Sequence changes in a minibinder against flagellar FliJ

The target was the flagellar protein FliJ from Alphaproteobacteria.

Target sequence: MKKRYKLLTILKKIKKNSLFNSLGTLNNEKNKLENINLELQQLLDKSSFKEGATISSSQLKNNSYFRENINEKIEISRNRKLHIEKEITGYVSQISKVNKQQEIIQKKIHEDFIIGQNEKDLKNHQNFKVKNVL

Starting binder: SLLDDPDFSPAEKRAIRKILAFFRRLGGSDDAVDEAVVEHLDDFPDELADKALYLTPAKLARLMAELQ

Predicted starting complex, target first:
């Protein structure tokens, strides 16, 4: 196998490993945001007043500020999750490109092996023919 | 810079300079150039490829990062 094909094989493995590491970090961050959003939604659910409950003006104001703050945090986390999902899609696309390049490299290695076998077979046939004439 | 890093020998730095020059001629960006790298590697001298293969995978990864 030519040294240039061996080098290219290693370089694409390194690139692919780097992409997977970045994707893993982003997936971990996405999962953290999903857990945060679940907890924030549970706080909203627990803060709901039941129909017919007696509630003071001060309790209404305090609860409204609390829920508004929670909703703001959910929106920020949701927007950050959307950004992370776009980055994940980008890395998945790059990994697909590297997979295609790895396929091309393997085809070149296979073609080079076949050419070498044909040259070896031709030499063996020529040597065998010369030996038989003598 | 890799060329200033004492972890690389003078011989390694000379080889790295030539390797970086070759890959930078392919465009300097890795967007849609990855197929071009494959196509142009057949022009890569086997002697230079052999020198690159003596680099550790960590040093090769640093070389690839320098091309960003």
């Amino acid at each position: 196998m030519k040294k240039r094909y061996k080098l290219l094989t290693i370089l694409k493995k390194i690139k692919k490993n780097s992409l997977f590491n970045s994707l893993g970090t982003l997936n971990n961050e996405k999962n953290k945001l999903e857990n945060i959003n679940l907890e924030l939604q549970q706080l909203l659910d627990k803060s709901s007043f039941k129909e017919g409950a007696t509630i003071s003006s001060s309790q209404l104001k305090n609860n409204s500020y609390f829920r508004e703050n929670i909703n703001e945090k959910i929106e920020i986390s949701r927007n950050r999750k959307l950004h992370i999902e776009k980055e994940i899609t980008g890395y998945v696309s790059q990994i697909s490109k590297v997979n295609k390049q790895q396929e091309i490299i393997q085809k070149k290695i296979h073609e080079d092996f076949i050419i070498g076998q044909n040259e070896k077979d031709l030499k063996n046939h020529q040597n065998f023919k010369v030996k038989n004439v003598l | 810079s890799l060329l200033d890093d004492p972890d690389f020998s003078p011989a390694e730095k000379r080889a790295i300079r030539k390797i970086l020059a070759f890959f930078r001629r392919l465009g300097g960006s890795d967007d849609a150039v990855d197929e071009a790298v494959v196509e142009h590697l057949d022009d890569f001298p086997d002697e230079l490829a052999d020198k690159a293969l003596y680099l550790t995978p960590a040093k090769l990864a640093r070389l690839m990062a320098e091309l960003q």

Every structure and binding effect described here was computed, and none was measured.

1. The first candidate was F23G/L53M/M64W. The binder's Leu53, in helix 3, lay against the target's Lys3, Lys6 and Leu7, while its Met64 met target Leu11 and its Phe23 grazed the same residue. The predicted hold on the target was far looser, and the starting binder remained the working design. No reliable complex emerged to separate the changes, although losing a ring in helix 1 and adding a larger one in helix 4 could both have disturbed the fold.

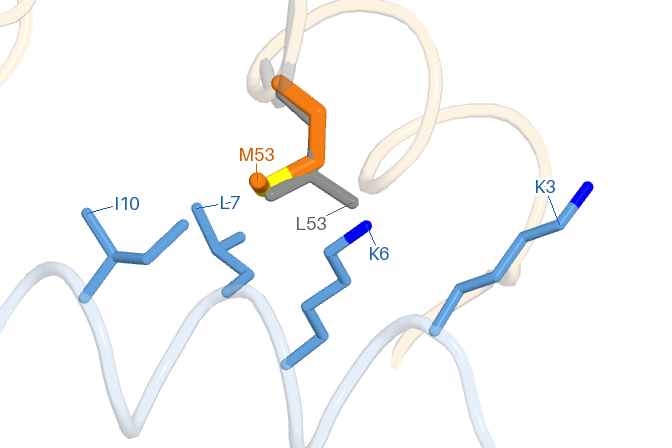
L53M beside target Lys3, Lys6, Leu7 and Ile10, with the old side chain gray, the new one orange and target residues blue. The close-ups each come from a single predicted structure, whose polar contacts are dashed; the description keeps to bonds found in a majority of the models.

2. E35D/V37L altered helix 2, where Glu35 brushed the target's Gln101 and Val37 rested on its Leu8. Predicted binding improved, and this became the working design. Asp35 formed salt bridges with target Lys12 and Lys97 and a hydrogen bond with Gln101. Leu37 stayed on Leu8, while binder Asp42 lost its hydrogen bond to target Tyr5. The shorter acid may have placed its charge better between the lysines, though the larger leucine could also have helped.

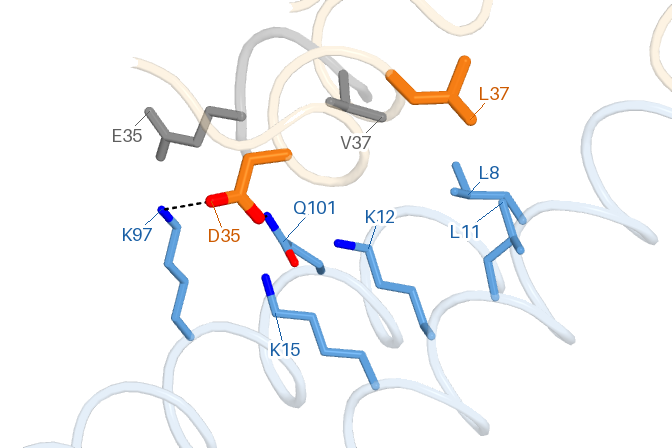
E35D/V37L near target Leu8, Lys12, Lys97 and Gln101, with the old binder superposed on the new pose.

3. Next came D34E/L60W. Binder Asp34 paired with the target's Lys12 and Lys15 and made a backbone hydrogen bond with Lys12; Leu60, in helix 4, covered target Leu7 and Leu11. Modelled binding worsened sharply, leaving no dependable pose. Glutamate preserved the charge but lengthened its reach, and tryptophan may have been too bulky for the leucine patch.

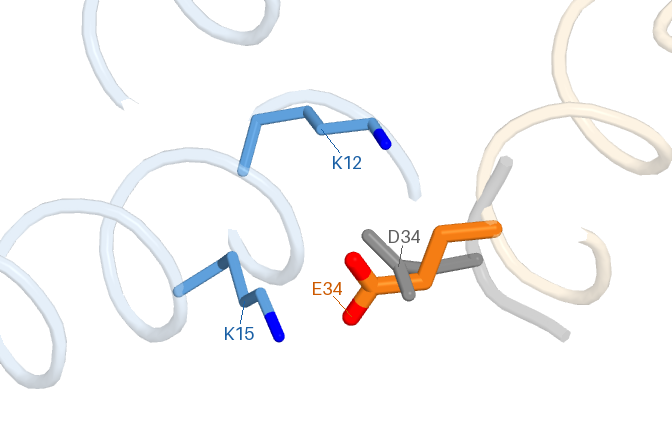
D34E with target Lys12 and Lys15.

4. L41K/L53R replaced two binder leucines: Leu41, set among the target's Arg4, Tyr5, Leu8 and Lys108, and Leu53, over its Lys3, Lys6 and Leu7. With both introduced, the prediction was much looser binding. The binder could not be placed with confidence, plausibly because positive charges had replaced nonpolar contacts on an already basic surface.

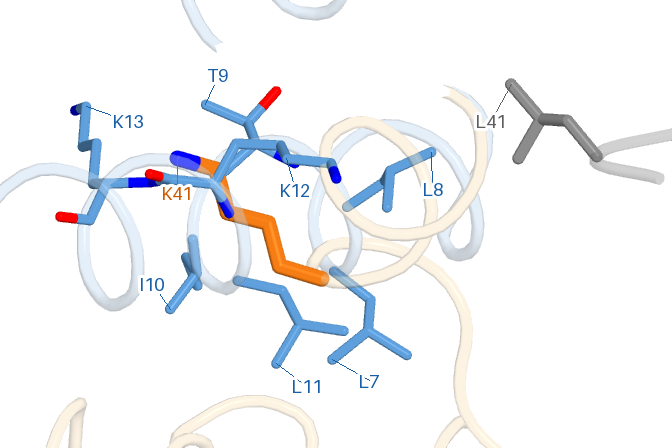
L41K superposed on the earlier pose, with target Leu7 through Lys13.

5. In D34L/L37M/A61E, the binder exchanged Asp34, partner of target Lys12 and Lys15, along with Leu37 on target Leu8 and Ala61 on target Ile14. Predicted affinity declined from the working design. Met37 and Glu61 kept their predecessors' neighbors, but Leu34 touched target Leu11 instead of the lysines. Binder Asp31 picked up Lys15, and Asp46 lost contact with target Lys3. The new contacts may not have repaid the loss of Asp34's salt bridges.

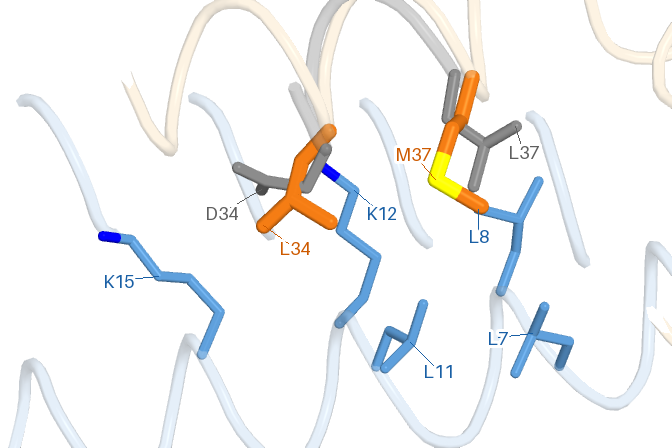
D34L/L37M among target Leu7, Leu8, Leu11, Lys12 and Lys15.

6. D35F/A49P/A61V touched three binder helices. Asp35 engaged the target's Lys12, Lys97 and Gln101, Ala49 sat against its Lys3, Arg4 and Leu7, and Ala61 met its Ile14. The computed hold was much looser, with no trustworthy arrangement of the chains. Phenylalanine cannot form salt bridges, and proline probably distorted helix 3; either might have sufficed.

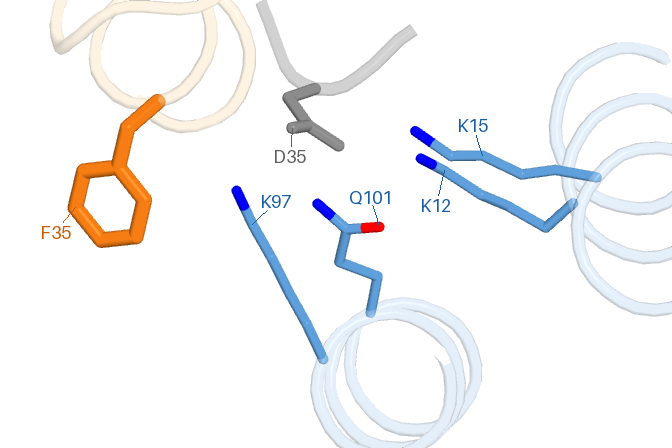
D35F superposed on the earlier pose, near target Lys12, Lys15, Lys97 and Gln101.

7. V38H/L53N changed binder Val38, which touched the target's Leu8 and Gln101, and Leu53, over its Lys3, Lys6 and Leu7. Relative to the working design, predicted binding deteriorated greatly. The docking was too uncertain to inspect, but both replacements were more polar and presumably covered the target's leucines less well.

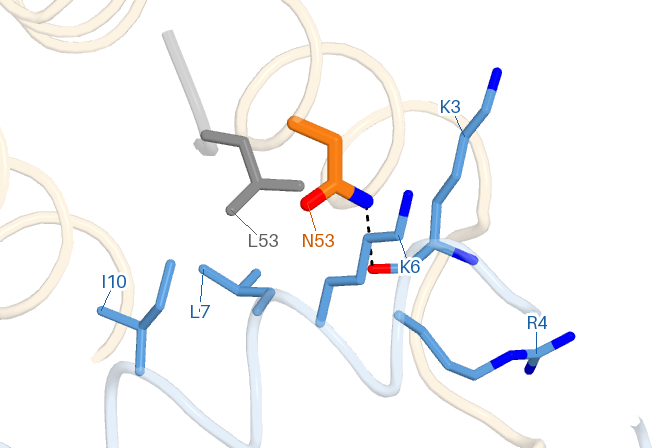
L53N with target Lys3, Arg4, Lys6, Leu7 and Ile10.

8. D35G/A49G/A61G removed the binder side chains facing target Lys12, Lys97 and Gln101 (Asp35), Lys3, Arg4 and Leu7 (Ala49), and Ile14 (Ala61). Binding was predicted to worsen severely, and no convincing complex formed in the model. Besides giving up contacts, the glycines probably made three helices less stable.

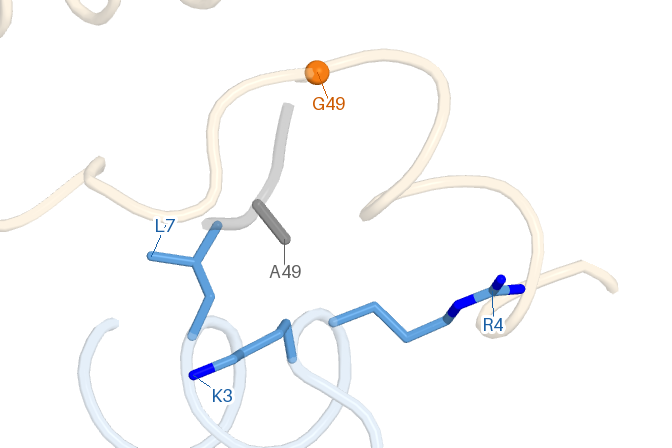
A49G superposed on the earlier pose, with target Lys3, Arg4 and Leu7.

9. D35E/A49I enlarged binder Asp35, between the target's Lys12 and Lys97, and Ala49, against its Lys3, Arg4 and Leu7. Introducing the pair gave looser predicted binding. Ile49 kept the same neighbors, but Glu35 only skimmed Lys97. Binder Leu37 reached target Leu11, while Asp34 lost its backbone hydrogen bond with Lys12, Val38 left Leu8 and Leu41 left Lys108. Either the longer acid or the branched isoleucine may have unseated helix 2.

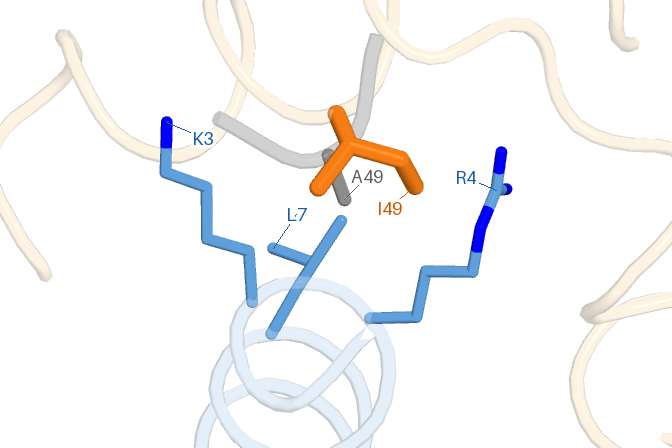
A49I against target Lys3, Arg4 and Leu7.

10. E47D/L53R combined two changes in binder helix 3. Glu47 had no lasting contact with the target, whereas Leu53 covered its Lys3, Lys6 and Leu7. Predicted affinity fell far below the working design's, without a credible pose. Since E47D was conservative and outside the interface, the likelier cause was arginine, which replaced a nonpolar contact and put positive charge beside the lysines.

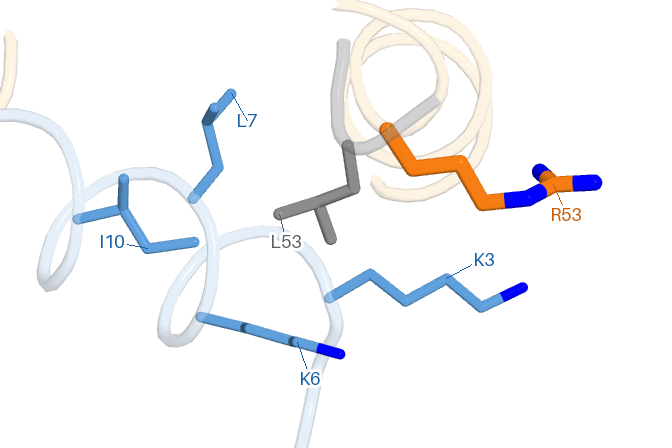
L53R beside target Lys3, Lys6, Leu7 and Ile10.

11. L37S/L41V/P57D changed binder Leu37 on target Leu8, Leu41 among target Arg4, Tyr5, Leu8 and Lys108, and Pro57, just within reach of target Ile14. The predicted hold was neither clearly tighter nor looser, and the working design stood. Val41 kept leucine's partners, Ser37 grazed target Leu8 and Lys12, and Asp57 grazed Ile10 and Ile14. Binder Asp42 regained target Tyr5, Leu60 shifted from Leu7 toward Ile14, and Val38 left Leu8. Gains and losses may have cancelled.

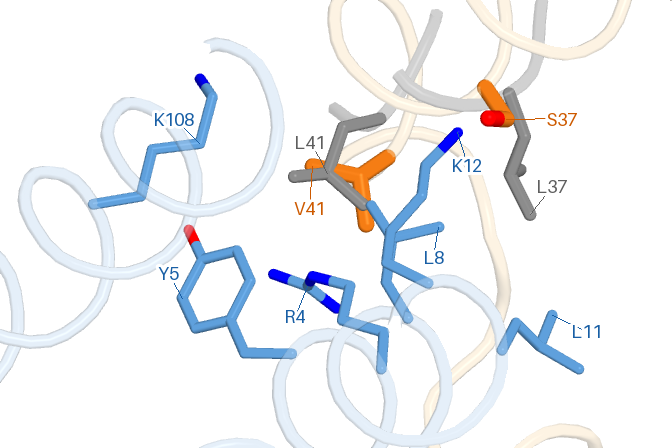
L41V/L37S with target Arg4, Tyr5, Leu8, Leu11, Lys12 and Lys108.

12. V38F/D42W/L53Y put aromatics in place of binder Val38, on target Leu8 and Gln101, Asp42, which made a backbone hydrogen bond with target Arg4, and Leu53, on target Lys3, Lys6 and Leu7. Modelled binding deteriorated drastically. With no reliable pose, no single ring could be blamed; crowding at any of the sites, or the loss of Asp42's charge, was possible.

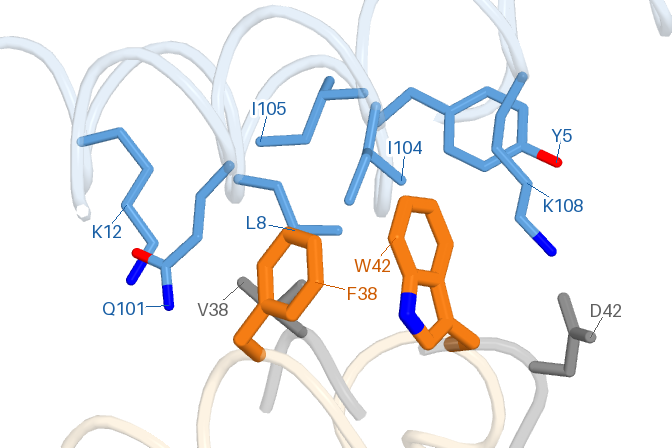
D42W/V38F near target Tyr5, Leu8, Lys12, Gln101, Ile104 and Lys108.

13. D35L/D42E altered two acids in binder helix 2: Asp35, bonded to the target's Lys12, Lys97 and Gln101, and Asp42, with its backbone hydrogen bond to target Arg4. Predicted binding became much worse, and the binder's position was unresolved. Leucine could not maintain Asp35's polar bonds, though the extra length at position 42 may also have mattered.

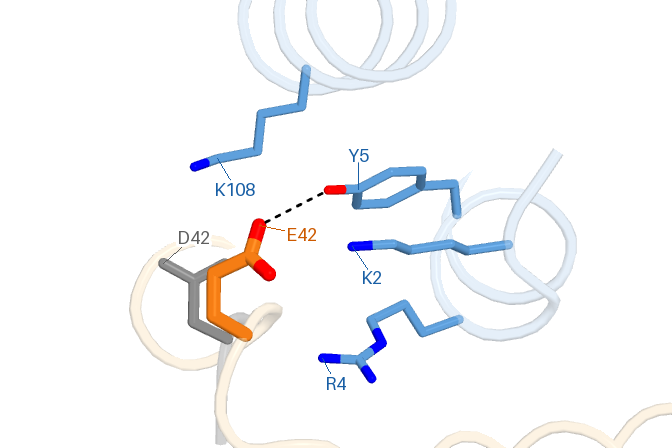
D42E with target Lys2, Arg4, Tyr5 and Lys108.

14. L41I/L67P changed binder Leu41, among the target's Arg4, Tyr5, Leu8 and Lys108, and Leu67, in the tail and clear of the target. Together they gave tighter predicted binding and were carried into the working design. Ile41 kept the same neighbors, and Pro67 made no steady contact. Binder Asp42 recovered its hydrogen bond to Tyr5 and Leu60 reached target Ile14, while Asp34 lost its salt bridge with Lys12. Isoleucine's branching may have fitted better, but the contacts offered no clear explanation.

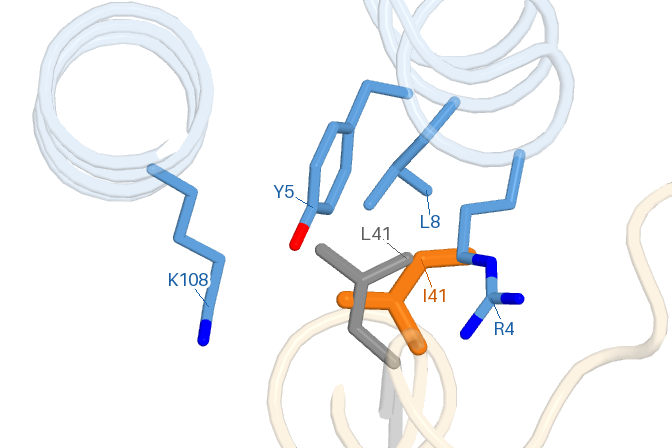
L41I among target Arg4, Tyr5, Leu8 and Lys108.

15. In D31E/V38F/K51E, only binder Val38 had steady partners, the target's Leu8 and Gln101. Predicted affinity rose, and this became the working design. Phe38 kept both and added target Lys12, Ile104 and Ile105, spanning two helical stretches. Binder Asp34 regained its Lys12 salt bridge and settled against Leu11 and Lys12, while Asp35 lost Lys97 and Gln101 and Asp42 lost Tyr5. The ring's wider coverage was the likeliest benefit, which would point to its companions in candidate 12 as the trouble there. Glu31 and Glu51 stayed off the target, though added negative charge could have helped from a distance.

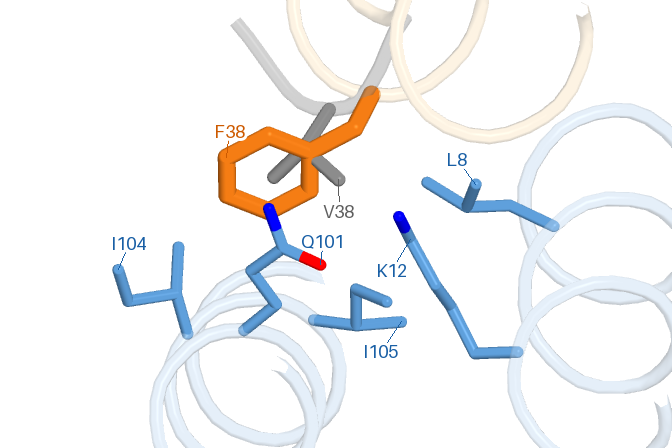
V38F with target Leu8, Lys12, Gln101, Ile104 and Ile105.

16. A49E/L60Y/A61I enlarged binder Ala49, against target Lys3, Arg4 and Leu7, Leu60, on target Leu7 and Leu11, and Ala61, now only skirting target Ile14. The predicted hold loosened greatly, and no dependable complex was found. Glutamate suited the nearby charges but may have lacked room, and tyrosine, like tryptophan earlier, may have overfilled position 60.

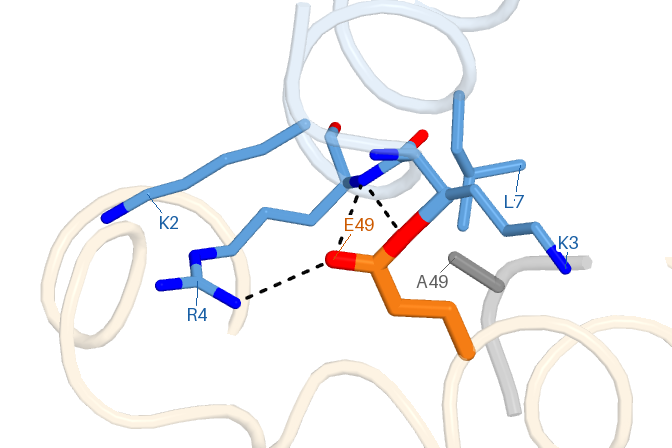
A49E beside target Lys2, Lys3, Arg4 and Leu7.

17. D35E/F38V changed binder Asp35, paired with target Lys12, and Phe38, spread over target Leu8, Lys12, Gln101, Ile104 and Ile105. Against the working design, computed binding deteriorated. Glu35 paired with Lys97 instead, and Val38 no longer reached Lys12 or Ile105. Binder Asp34 lost its Leu11 and Lys12 contacts, although Asp42 regained target Tyr5 and Phe44 met Leu7. Releasing Lys12 was a plausible cost, to which both changes could have contributed.

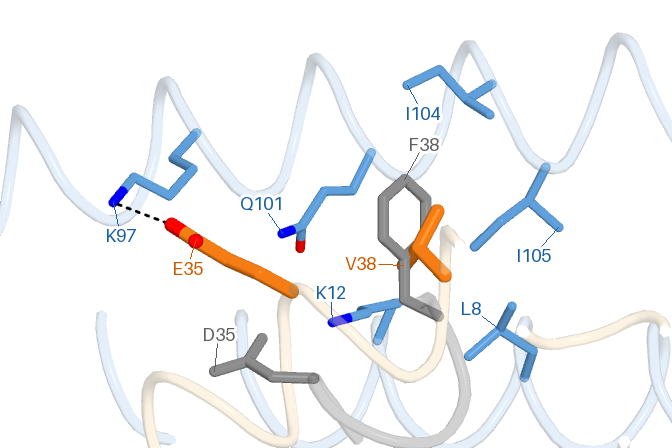
F38V/D35E with target Leu8, Lys12, Lys97, Gln101, Ile104 and Ile105.

18. I41L/L60V changed binder Ile41, which sat among target Arg4, Tyr5, Leu8 and Lys108 and made a backbone hydrogen bond with Arg4, and Leu60, on target Leu7 and Leu11. Predicted binding worsened. Leu41 kept the neighbors but not the hydrogen bond, while Val60 touched Leu11 and Ile14 and missed Leu7. This was consistent with a preference for isoleucine at 41, though the shorter valine could equally have been responsible.

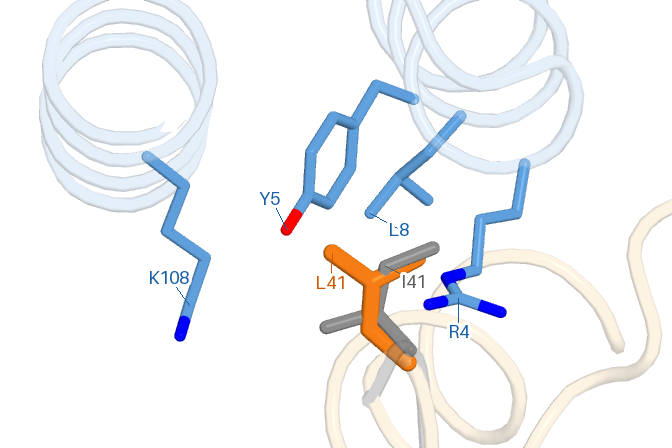
I41L among target Arg4, Tyr5, Leu8 and Lys108.

19. D34S/D35L/L37W replaced binder Asp34 and Asp35, both salt-bridged to target Lys12, with Asp34 also against Leu11, and Leu37, on target Leu7 and Leu8. The model gave far looser binding. Ser34 and Leu35 made no lasting contact, Trp37 lay on Leu7 and Leu11, and binder Phe38 came off Leu8. Lys12 had lost its acidic partners, and the bulky tryptophan may also have displaced helix 2.

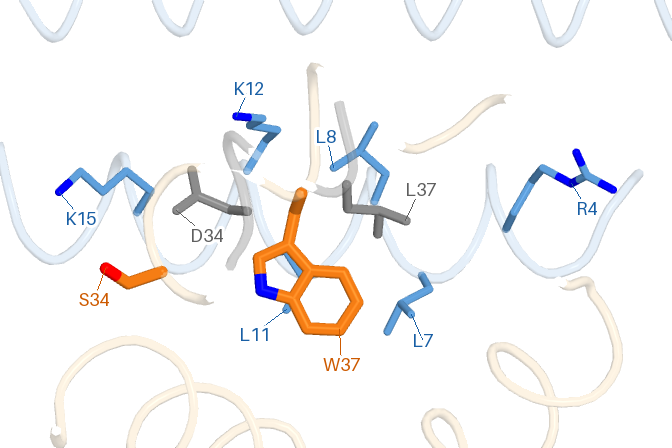
L37W/D34S near target Leu7, Leu8, Leu11, Lys12 and Lys15.

The best design overall was candidate 15, carrying D31E/E35D/V37L/V38F/L41I/K51E/L67P. It had a confidently modelled interface and was predicted to bind far better than the starting binder.

Final binder: SLLDDPDFSPAEKRAIRKILAFFRRLGGSDEAVDDALFEHIDDFPDELADEALYLTPAKLARLMAEPQ

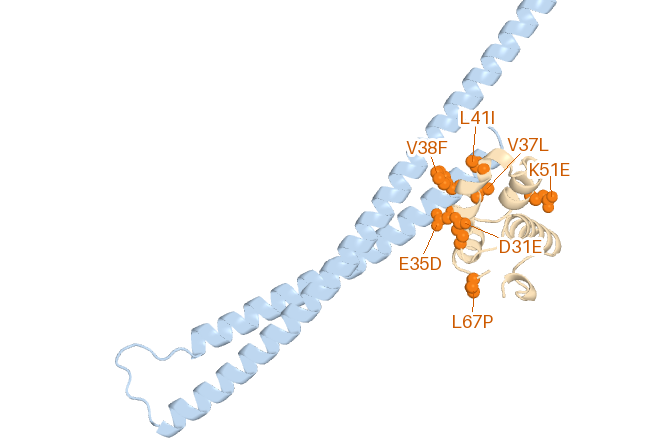
The whole final complex, with the target pale blue, the binder pale orange and side chains that differ from the start as orange spheres.

The predictions favored a binder that covered the target's Leu7, Leu8 and Leu11 with nonpolar side chains and met the flanking basic residues with acids. In binder helix 2, that meant phenylalanine at 38, reaching from target Leu8 to Ile104 and Ile105, isoleucine at 41 between Arg4, Tyr5, Leu8 and Lys108, and leucine at 37, although a candidate with Ser37 and Val41 had held level. Binder Ala49, Ala52 and Leu53 covered target Leu7, with Leu60 and Met64 extending over Leu11. Around this core, binder Asp34 and Asp35 paired with target Lys12, Asp42 with Lys108, Asp46 with Arg4 and Asp50 with Lys3; the last two acids were never varied.

The predictions disfavored lengthening or removing the aspartates at 34, 35 and 42, positive charge at 41 or 53, large aromatics at 60, and any tested replacement of Ala49 or Leu53. Glycine or proline in the contacting helices also accompanied poor results. Because every candidate combined changes, these single-position preferences remained inferences.